Mutating a nanobody against a recombinase-like zinc beta ribbon protein

The nanobody covers one face of a helix and a neighbouring stretch of loop and strand on its target, a recombinase-like zinc beta ribbon protein from Micromonosporaceae. This surface mixes hydrophobic side chains, exposed backbone and several arginines. All structures and binding changes described here are computed predictions, and none is an experimental observation.

Target sequence: MMVDYPDPAGYPLAALIHCADCRTPMTPAVRAATRVYRCTGACRNEIDALHAETLMWDRAAARQPQLARPRLPADRRREVFASLLTEVYARGPSSWLSLRASWIDRRRRAADPTPPPAG

Starting nanobody: QVQLQESGGGLVQAGGSLRLTCALSERVRSAIYYGWFRQPPGKEREFVASLYVYIGKRHYTDSVKGRFTISRDNAENTLYLQMNSLKTEDTAVYYCAARRLYPSDDSDDSDYWGQGTQVTVSS

Folding the sequences together gives this model.
Amino acid sequence: MMVDYPDPAGYPLAALIHCADCRTPMTPAVRAATRVYRCTGACRNEIDALHAETLMWDRAAARQPQLARPRLPADRRREVFASLLTEVYARGPSSWLSLRASWIDRRRRAADPTPPPAG
Amino acid sequence: QVQLQESGGGLVQAGGSLRLTCALSERVRSAIYYGWFRQPPGKEREFVASLYVYIGKRHYTDSVKGRFTISRDNAENTLYLQMNSLKTEDTAVYYCAARRLYPSDDSDDSDYWGQGTQVTVSS
């Protein structure tokens, strides 16, 4: 079987997304031809990448309406997320996914970022 | 204040069907997930079905696949769970739920729950 270690450029939340339960990074992976983010901690949870990316894009667009659902390539979406987010924590399976974002709201104005809530 | 209200529960014989209805308030109209959960007697609440609104993706727990269907009527602001080929193991209090996403700094998504409706499947 070909075990892919997929290019992070195809994963807009790569290096930003973490498992909320384990508090460890989630890394790009593929399961059954589906892009996923996989917990590197003990729970080994996998979440559908499209679900997480869509949910986070909608939250970004709600904060900045000029982002309303453009069909940007994954590497461009990754750049946008990296400019907006410090980190994202994911909990639960894809069927009832929760995401908690830490935003870089004032980074351009040298304002202190809001720290992530204690888990 | 009640944001979700279930109805349609009751007593049914095994092999029968029921349709649960969940009236959704305007506050949860913009939810990103709608779902049904159930709590069997003496057990913890468990996931049954969900609808991810933005791409229309439906998820079901394995024990109900092919028998239950989640759907939503946007015009009536109503969520449904069609339950066919009911088994005694489906006996539970059924809850509808919504997960609403609204932009705010450092916010978790907000979950809203109904009061529950009893479904009893007799053999």

Numbering runs sequentially along each chain, with no antibody scheme. Mutations are always in the binder, and each round is compared with the running best, initially the starting nanobody.

Round 1. I32->F in CDR1 is paired with D111->F in CDR3. I32 rests against target L55, and D111 grazes target W96. The pair is predicted to weaken binding sharply. The variant has no reliable pose, so its contacts are unknown. An added ring may crowd the interface, but neither mutation can be singled out.

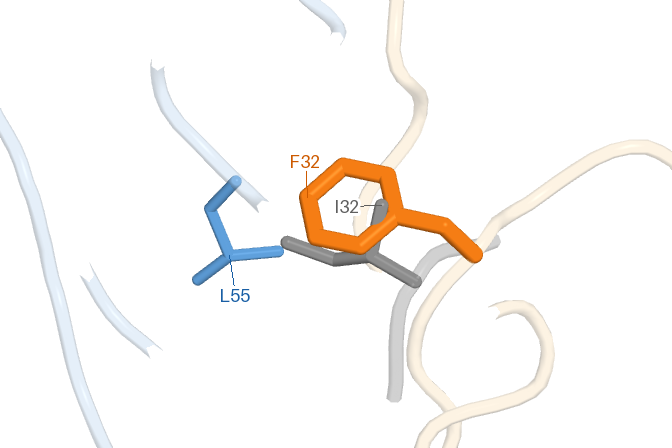
I32->F near target L55, with the old side chain in gray, the new one in orange and target residues in blue. Throughout, dashed lines are the polar contacts of just the one model drawn; only those that persist from model to model count as bonds in the text.

Round 2. The mutations are I32->L, S107->E and D109->N. I32 touches target L55, S107 brushes target R59, L99 and R100, and D109 forms a salt bridge with target R59. Together they are predicted to diminish binding, and the model cannot place the variant with confidence. Asparagine lacks the charge for that salt bridge, which is one possible cause.

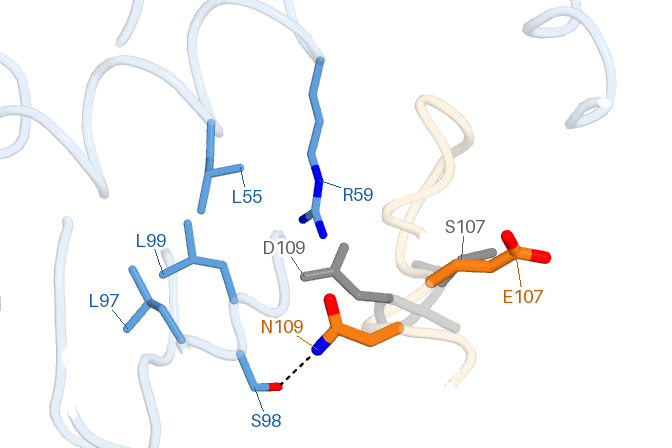
D109->N and S107->E beside target L55, R59, L97, S98 and L99.

Round 3. Y52->F in CDR2 comes with D108->E in CDR3. Y52 lies against target H51 and T54 and hydrogen-bonds to the backbone of target L55, while D108 forms a salt bridge with target R100. A large boost in binding is predicted, and this becomes the running best. F52 packs against target H51, T54 and L55, and binder H59 gains a hydrogen bond to target H51. E108 has no consistent partner, and CDR3 loses contacts at P103 and D106. Dropping the hydroxyl may let the ring settle against the helix, though this round alone cannot separate the mutations.

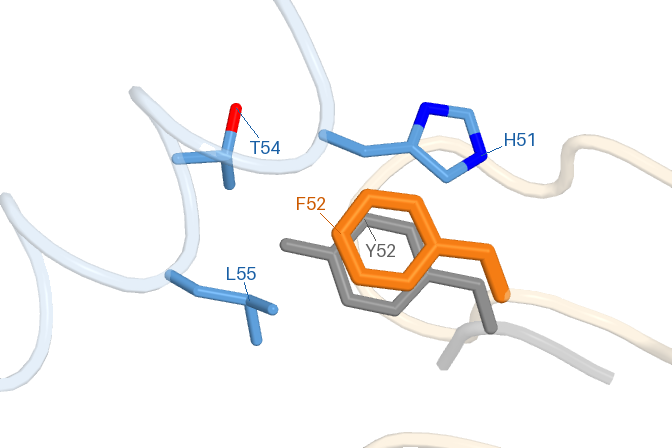
Y52->F beside target H51, T54 and L55.

Round 4. L101->A shortens a CDR3 side chain that leans on target R59. The mutation is predicted to strengthen binding and is carried forward. A101 only skims that arginine, so the contacts do not explain the gain. Perhaps the smaller residue leaves the loop more room.

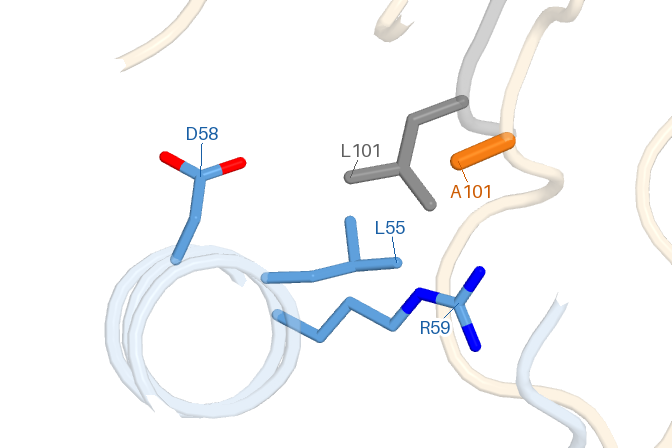
L101->A near target L55, D58 and R59.

Round 5. This round combines Y33->A, Y54->A and D106->G. Y33 lies across target S95, W96 and L97 and hydrogen-bonds to the backbone of target S94 and L97. Binder Y54 covers target T54, L55 and D58, hydrogen-bonding to the last, and D106 lightly touches target R100 through W103. Predicted binding weakens greatly, so the round 4 design stays. A33 keeps only a contact with target W96, A54 hardly reaches target D58, and G106 adds a backbone hydrogen bond with target A101. Losing both rings probably removes too much packing.

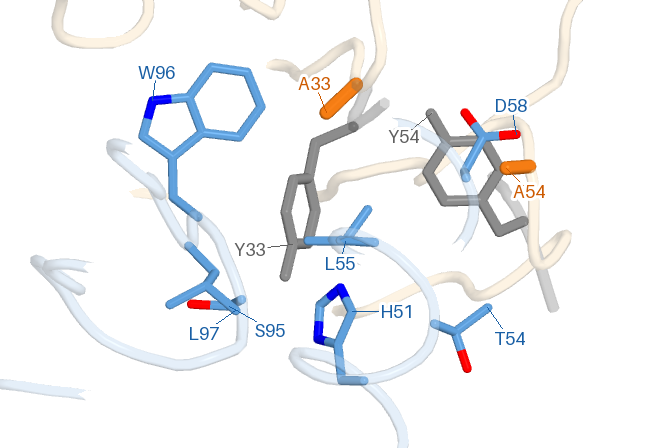
Y33->A and Y54->A with target H51, T54, L55, D58 and S95 through L97.

Round 6. The mutations are I55->L, S104->G and D106->Y. Binder I55 meets target L50, the backbone of S104 hydrogen-bonds to target W103, and D106 sits loosely along target R100 through W103. Predicted binding is essentially unchanged, and none is kept. The new leucine still meets target L50, as expected of a like-for-like hydrophobic swap, while G104 and Y106 make no lasting contact.

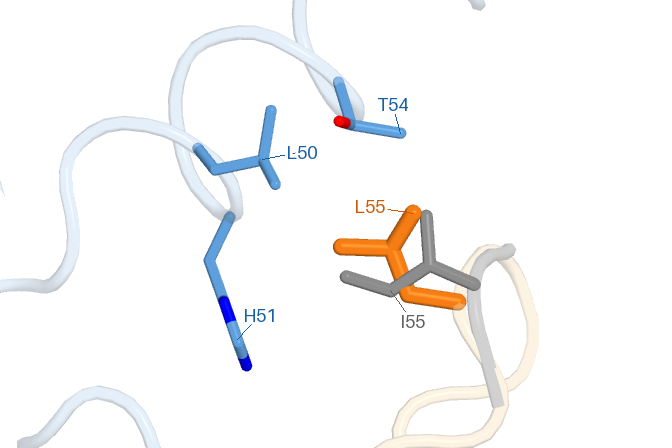
I55->L beside target L50, H51 and T54.

Round 7. G35->D, A97->Q and R99->S all fall around target W96. G35 barely reaches it, A97 packs against it, and R99 both packs against it and hydrogen-bonds to its backbone. The set is predicted to diminish binding severely and yields no trustworthy pose. Larger polar groups at 35 and 97 may fill the space the tryptophan needs, while serine is probably too short to replace the arginine.

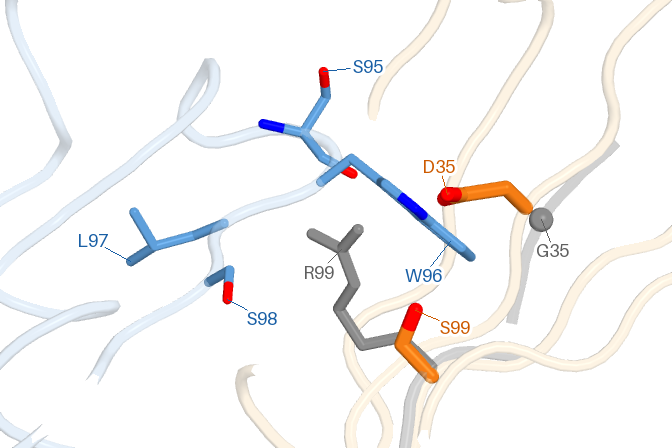
R99->S and G35->D near target S95 through S98, with the variant overlaid on the earlier design's pose.

Round 8. S104->D adds a negative charge at a residue whose backbone hydrogen-bonds to target W103. The model predicts no real change in binding, and the running best stands. D104 finds no stable partner, which suggests that the lost hydrogen bond contributes little.

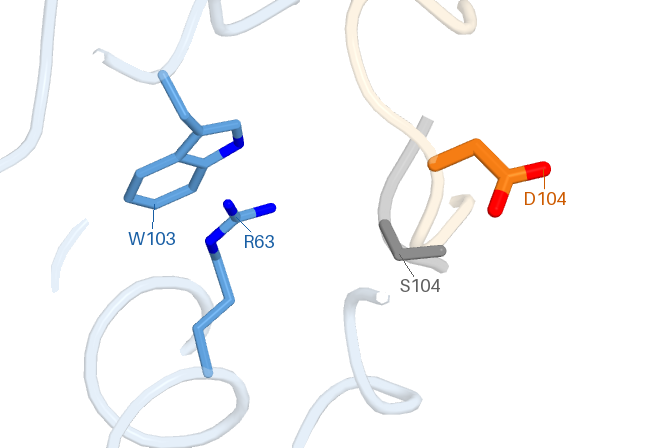
S104->D near target R63 and W103.

Round 9. Y33->A is made alone, replacing the tyrosine that spans the target loop from S94 to L97. It is predicted to weaken binding greatly. Alanine touches only target W96 and makes neither backbone hydrogen bond. Binder F52 and Y54 also lose some packing on the helix. The tyrosine appears to anchor the loop and steady CDR2, and its loss could by itself account for round 5.

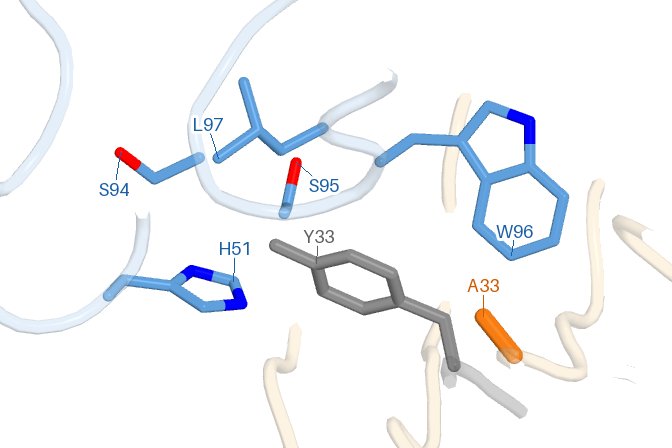
Y33->A with target H51 and S94 through L97.

Round 10. Y33->N, R99->F and E108->D are made together. Y33 holds the target loop, R99 contacts the side chain and backbone of target W96, and E108 in the running best forms a salt bridge with target R91. A steep fall in binding is predicted, with no dependable pose. Given round 9, removing Y33 may be enough, so little can be concluded about the other mutations.

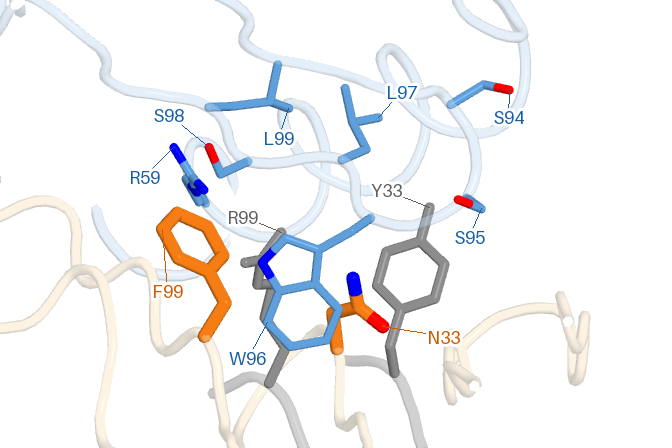
Y33->N and R99->F near target R59 and S94 through L99.

Round 11. F52->Y restores the hydroxyl to the ring that sits on target H51, T54 and L55. This is predicted to diminish binding substantially. Y52 regains its hydrogen bond to the backbone of target L55 but packs only on target H51, and binder H59 loses its bond to that histidine. Close packing seems to be worth more here than the hydroxyl's bond, which supports Y52->F as the main source of the round 3 gain.

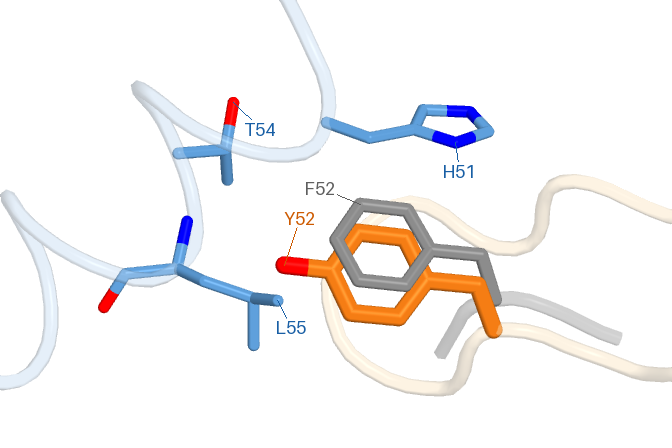
F52->Y beside target H51, T54 and L55.

Round 12. K57->R accompanies S107->E. K57 rests on target H51, and S107 grazes target L99 and R100. Binding is predicted to stay about level, and neither is adopted. R57 keeps the histidine contact and adds a salt bridge with target D48, while E107 remains peripheral. Binder H59 loses its hydrogen bond to target H51, so gains and losses may cancel.

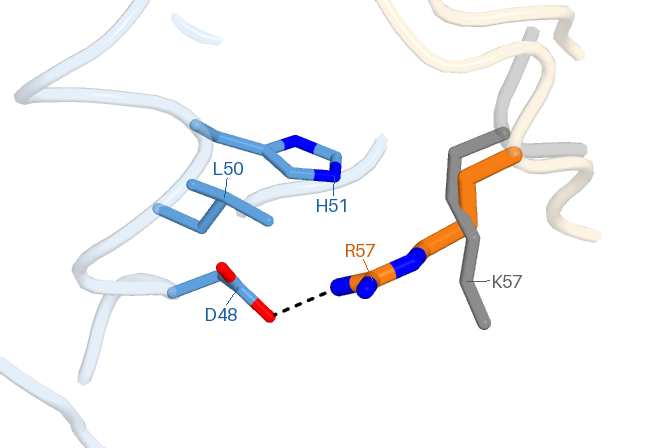
K57->R beside target D48, L50 and H51.

Round 13. P103->I replaces a CDR3 proline that has no consistent target contact. The prediction shows little difference in binding, so the proline stays. I103 just reaches target A62, R63 and W103, and binder D105 and D106 gain hydrogen bonds along target A101 through W103. These may do little more than replace bonds to water.

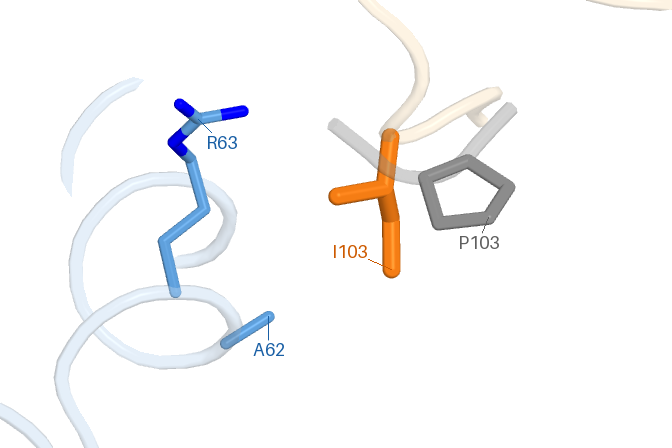
P103->I near target A62 and R63.

Round 14. The mutations are Y33->Q, Y54->L and S107->D. Y33 spans the target loop, binder Y54 contacts target T54, L55 and D58, and S107 brushes target L99 and R100. They are predicted to weaken binding by a wide margin. Q33 keeps target W96 and the backbone bond to L97 but loses target S94 and S95. L54 gives up target L55 and the hydrogen bond to D58, and D107 barely makes contact. Glutamine's inability to cover the loop like an aromatic ring is a likely cause.

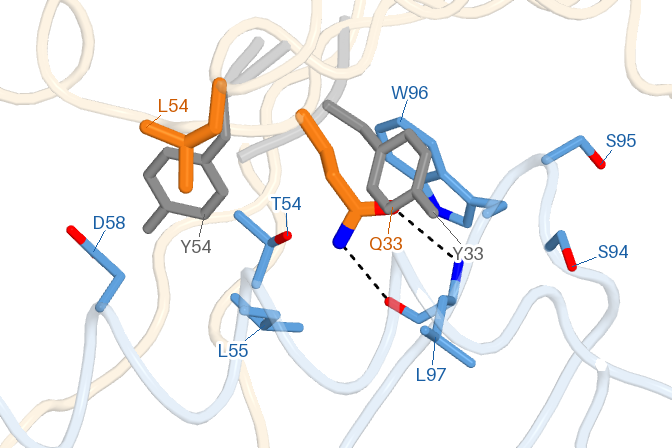
Y33->Q and Y54->L with target T54, L55, D58 and S94 through L97.

Round 15. Y54->S joins P103->I and S104->D. Binder Y54 lies on the helix and hydrogen-bonds to target D58, P103 has no regular partner, and the S104 backbone bonds to target W103. The combination is predicted to boost binding and becomes the running best. S54 keeps the bond to target D58. I103 packs on target R59, A62 and R63, and its backbone hydrogen-bonds to target R63 and W103, which D104 only grazes. Binder D106 bonds to target A101 and S102, and E108 pairs with target R100. Both CDR3 mutations were neutral alone, so the gain may come from the serine, which was never tried separately, or from the combination.

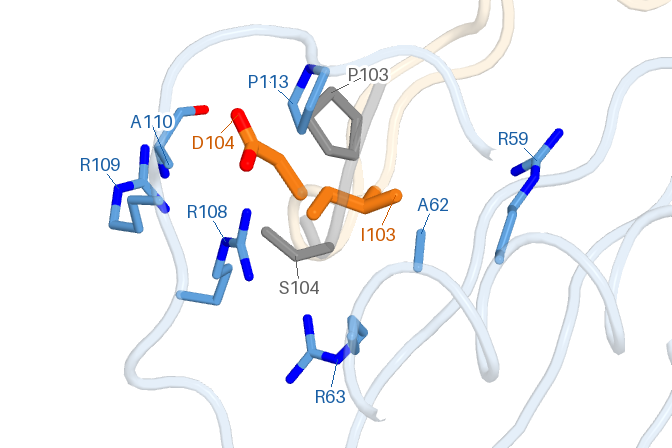
P103->I and S104->D near target R59, A62, R63, R108 through A110 and P113, with the old binder overlaid on the new pose.

The round 15 design is the best overall. It carries Y52->F, Y54->S, L101->A, P103->I, S104->D and D108->E, has a confidently modelled interface, and is predicted to bind far more strongly than the start.

Final nanobody: QVQLQESGGGLVQAGGSLRLTCALSERVRSAIYYGWFRQPPGKEREFVASLFVSIGKRHYTDSVKGRFTISRDNAENTLYLQMNSLKTEDTAVYYCAARRAYIDDDSEDSDYWGQGTQVTVSS

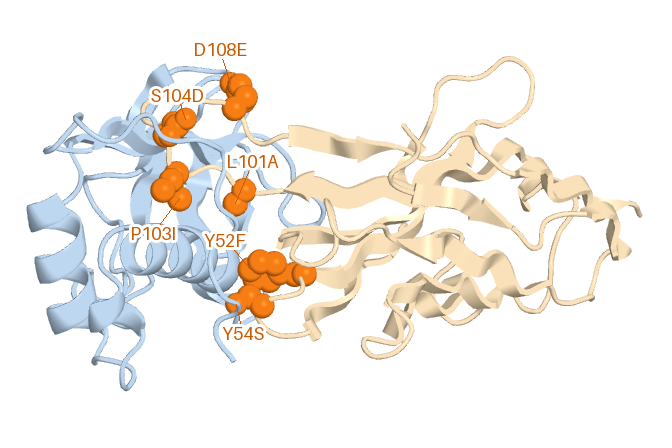
The final complex, with the target in pale blue, the binder in pale orange and side chains that differ from the start as orange spheres.

The predictions favor a binder that grips both the target's S94 to L97 loop and its helix. On the loop, they favor tyrosine at binder position 33 for its ring and backbone hydrogen bonds. Target W96 is surrounded by binder F37, S50, A97, R99 and D111, with G35 close by. Every round that changed residues in this group is predicted to weaken binding, though each involved several mutations.

On the helix, phenylalanine is favored at binder position 52, against target H51, T54 and L55. Serine suffices at 54 to reach target D58 in the final design, where alanine at 101 and isoleucine at 103 also fit. Acidic residues at binder 106, 108 and 109 complement target R106, R100 and R59, although their individual value is not established and extra acids at 104 or 107 show no benefit of their own. The predictions argue most clearly against losing Y33 or returning the hydroxyl to position 52, and more tentatively against crowding target W96.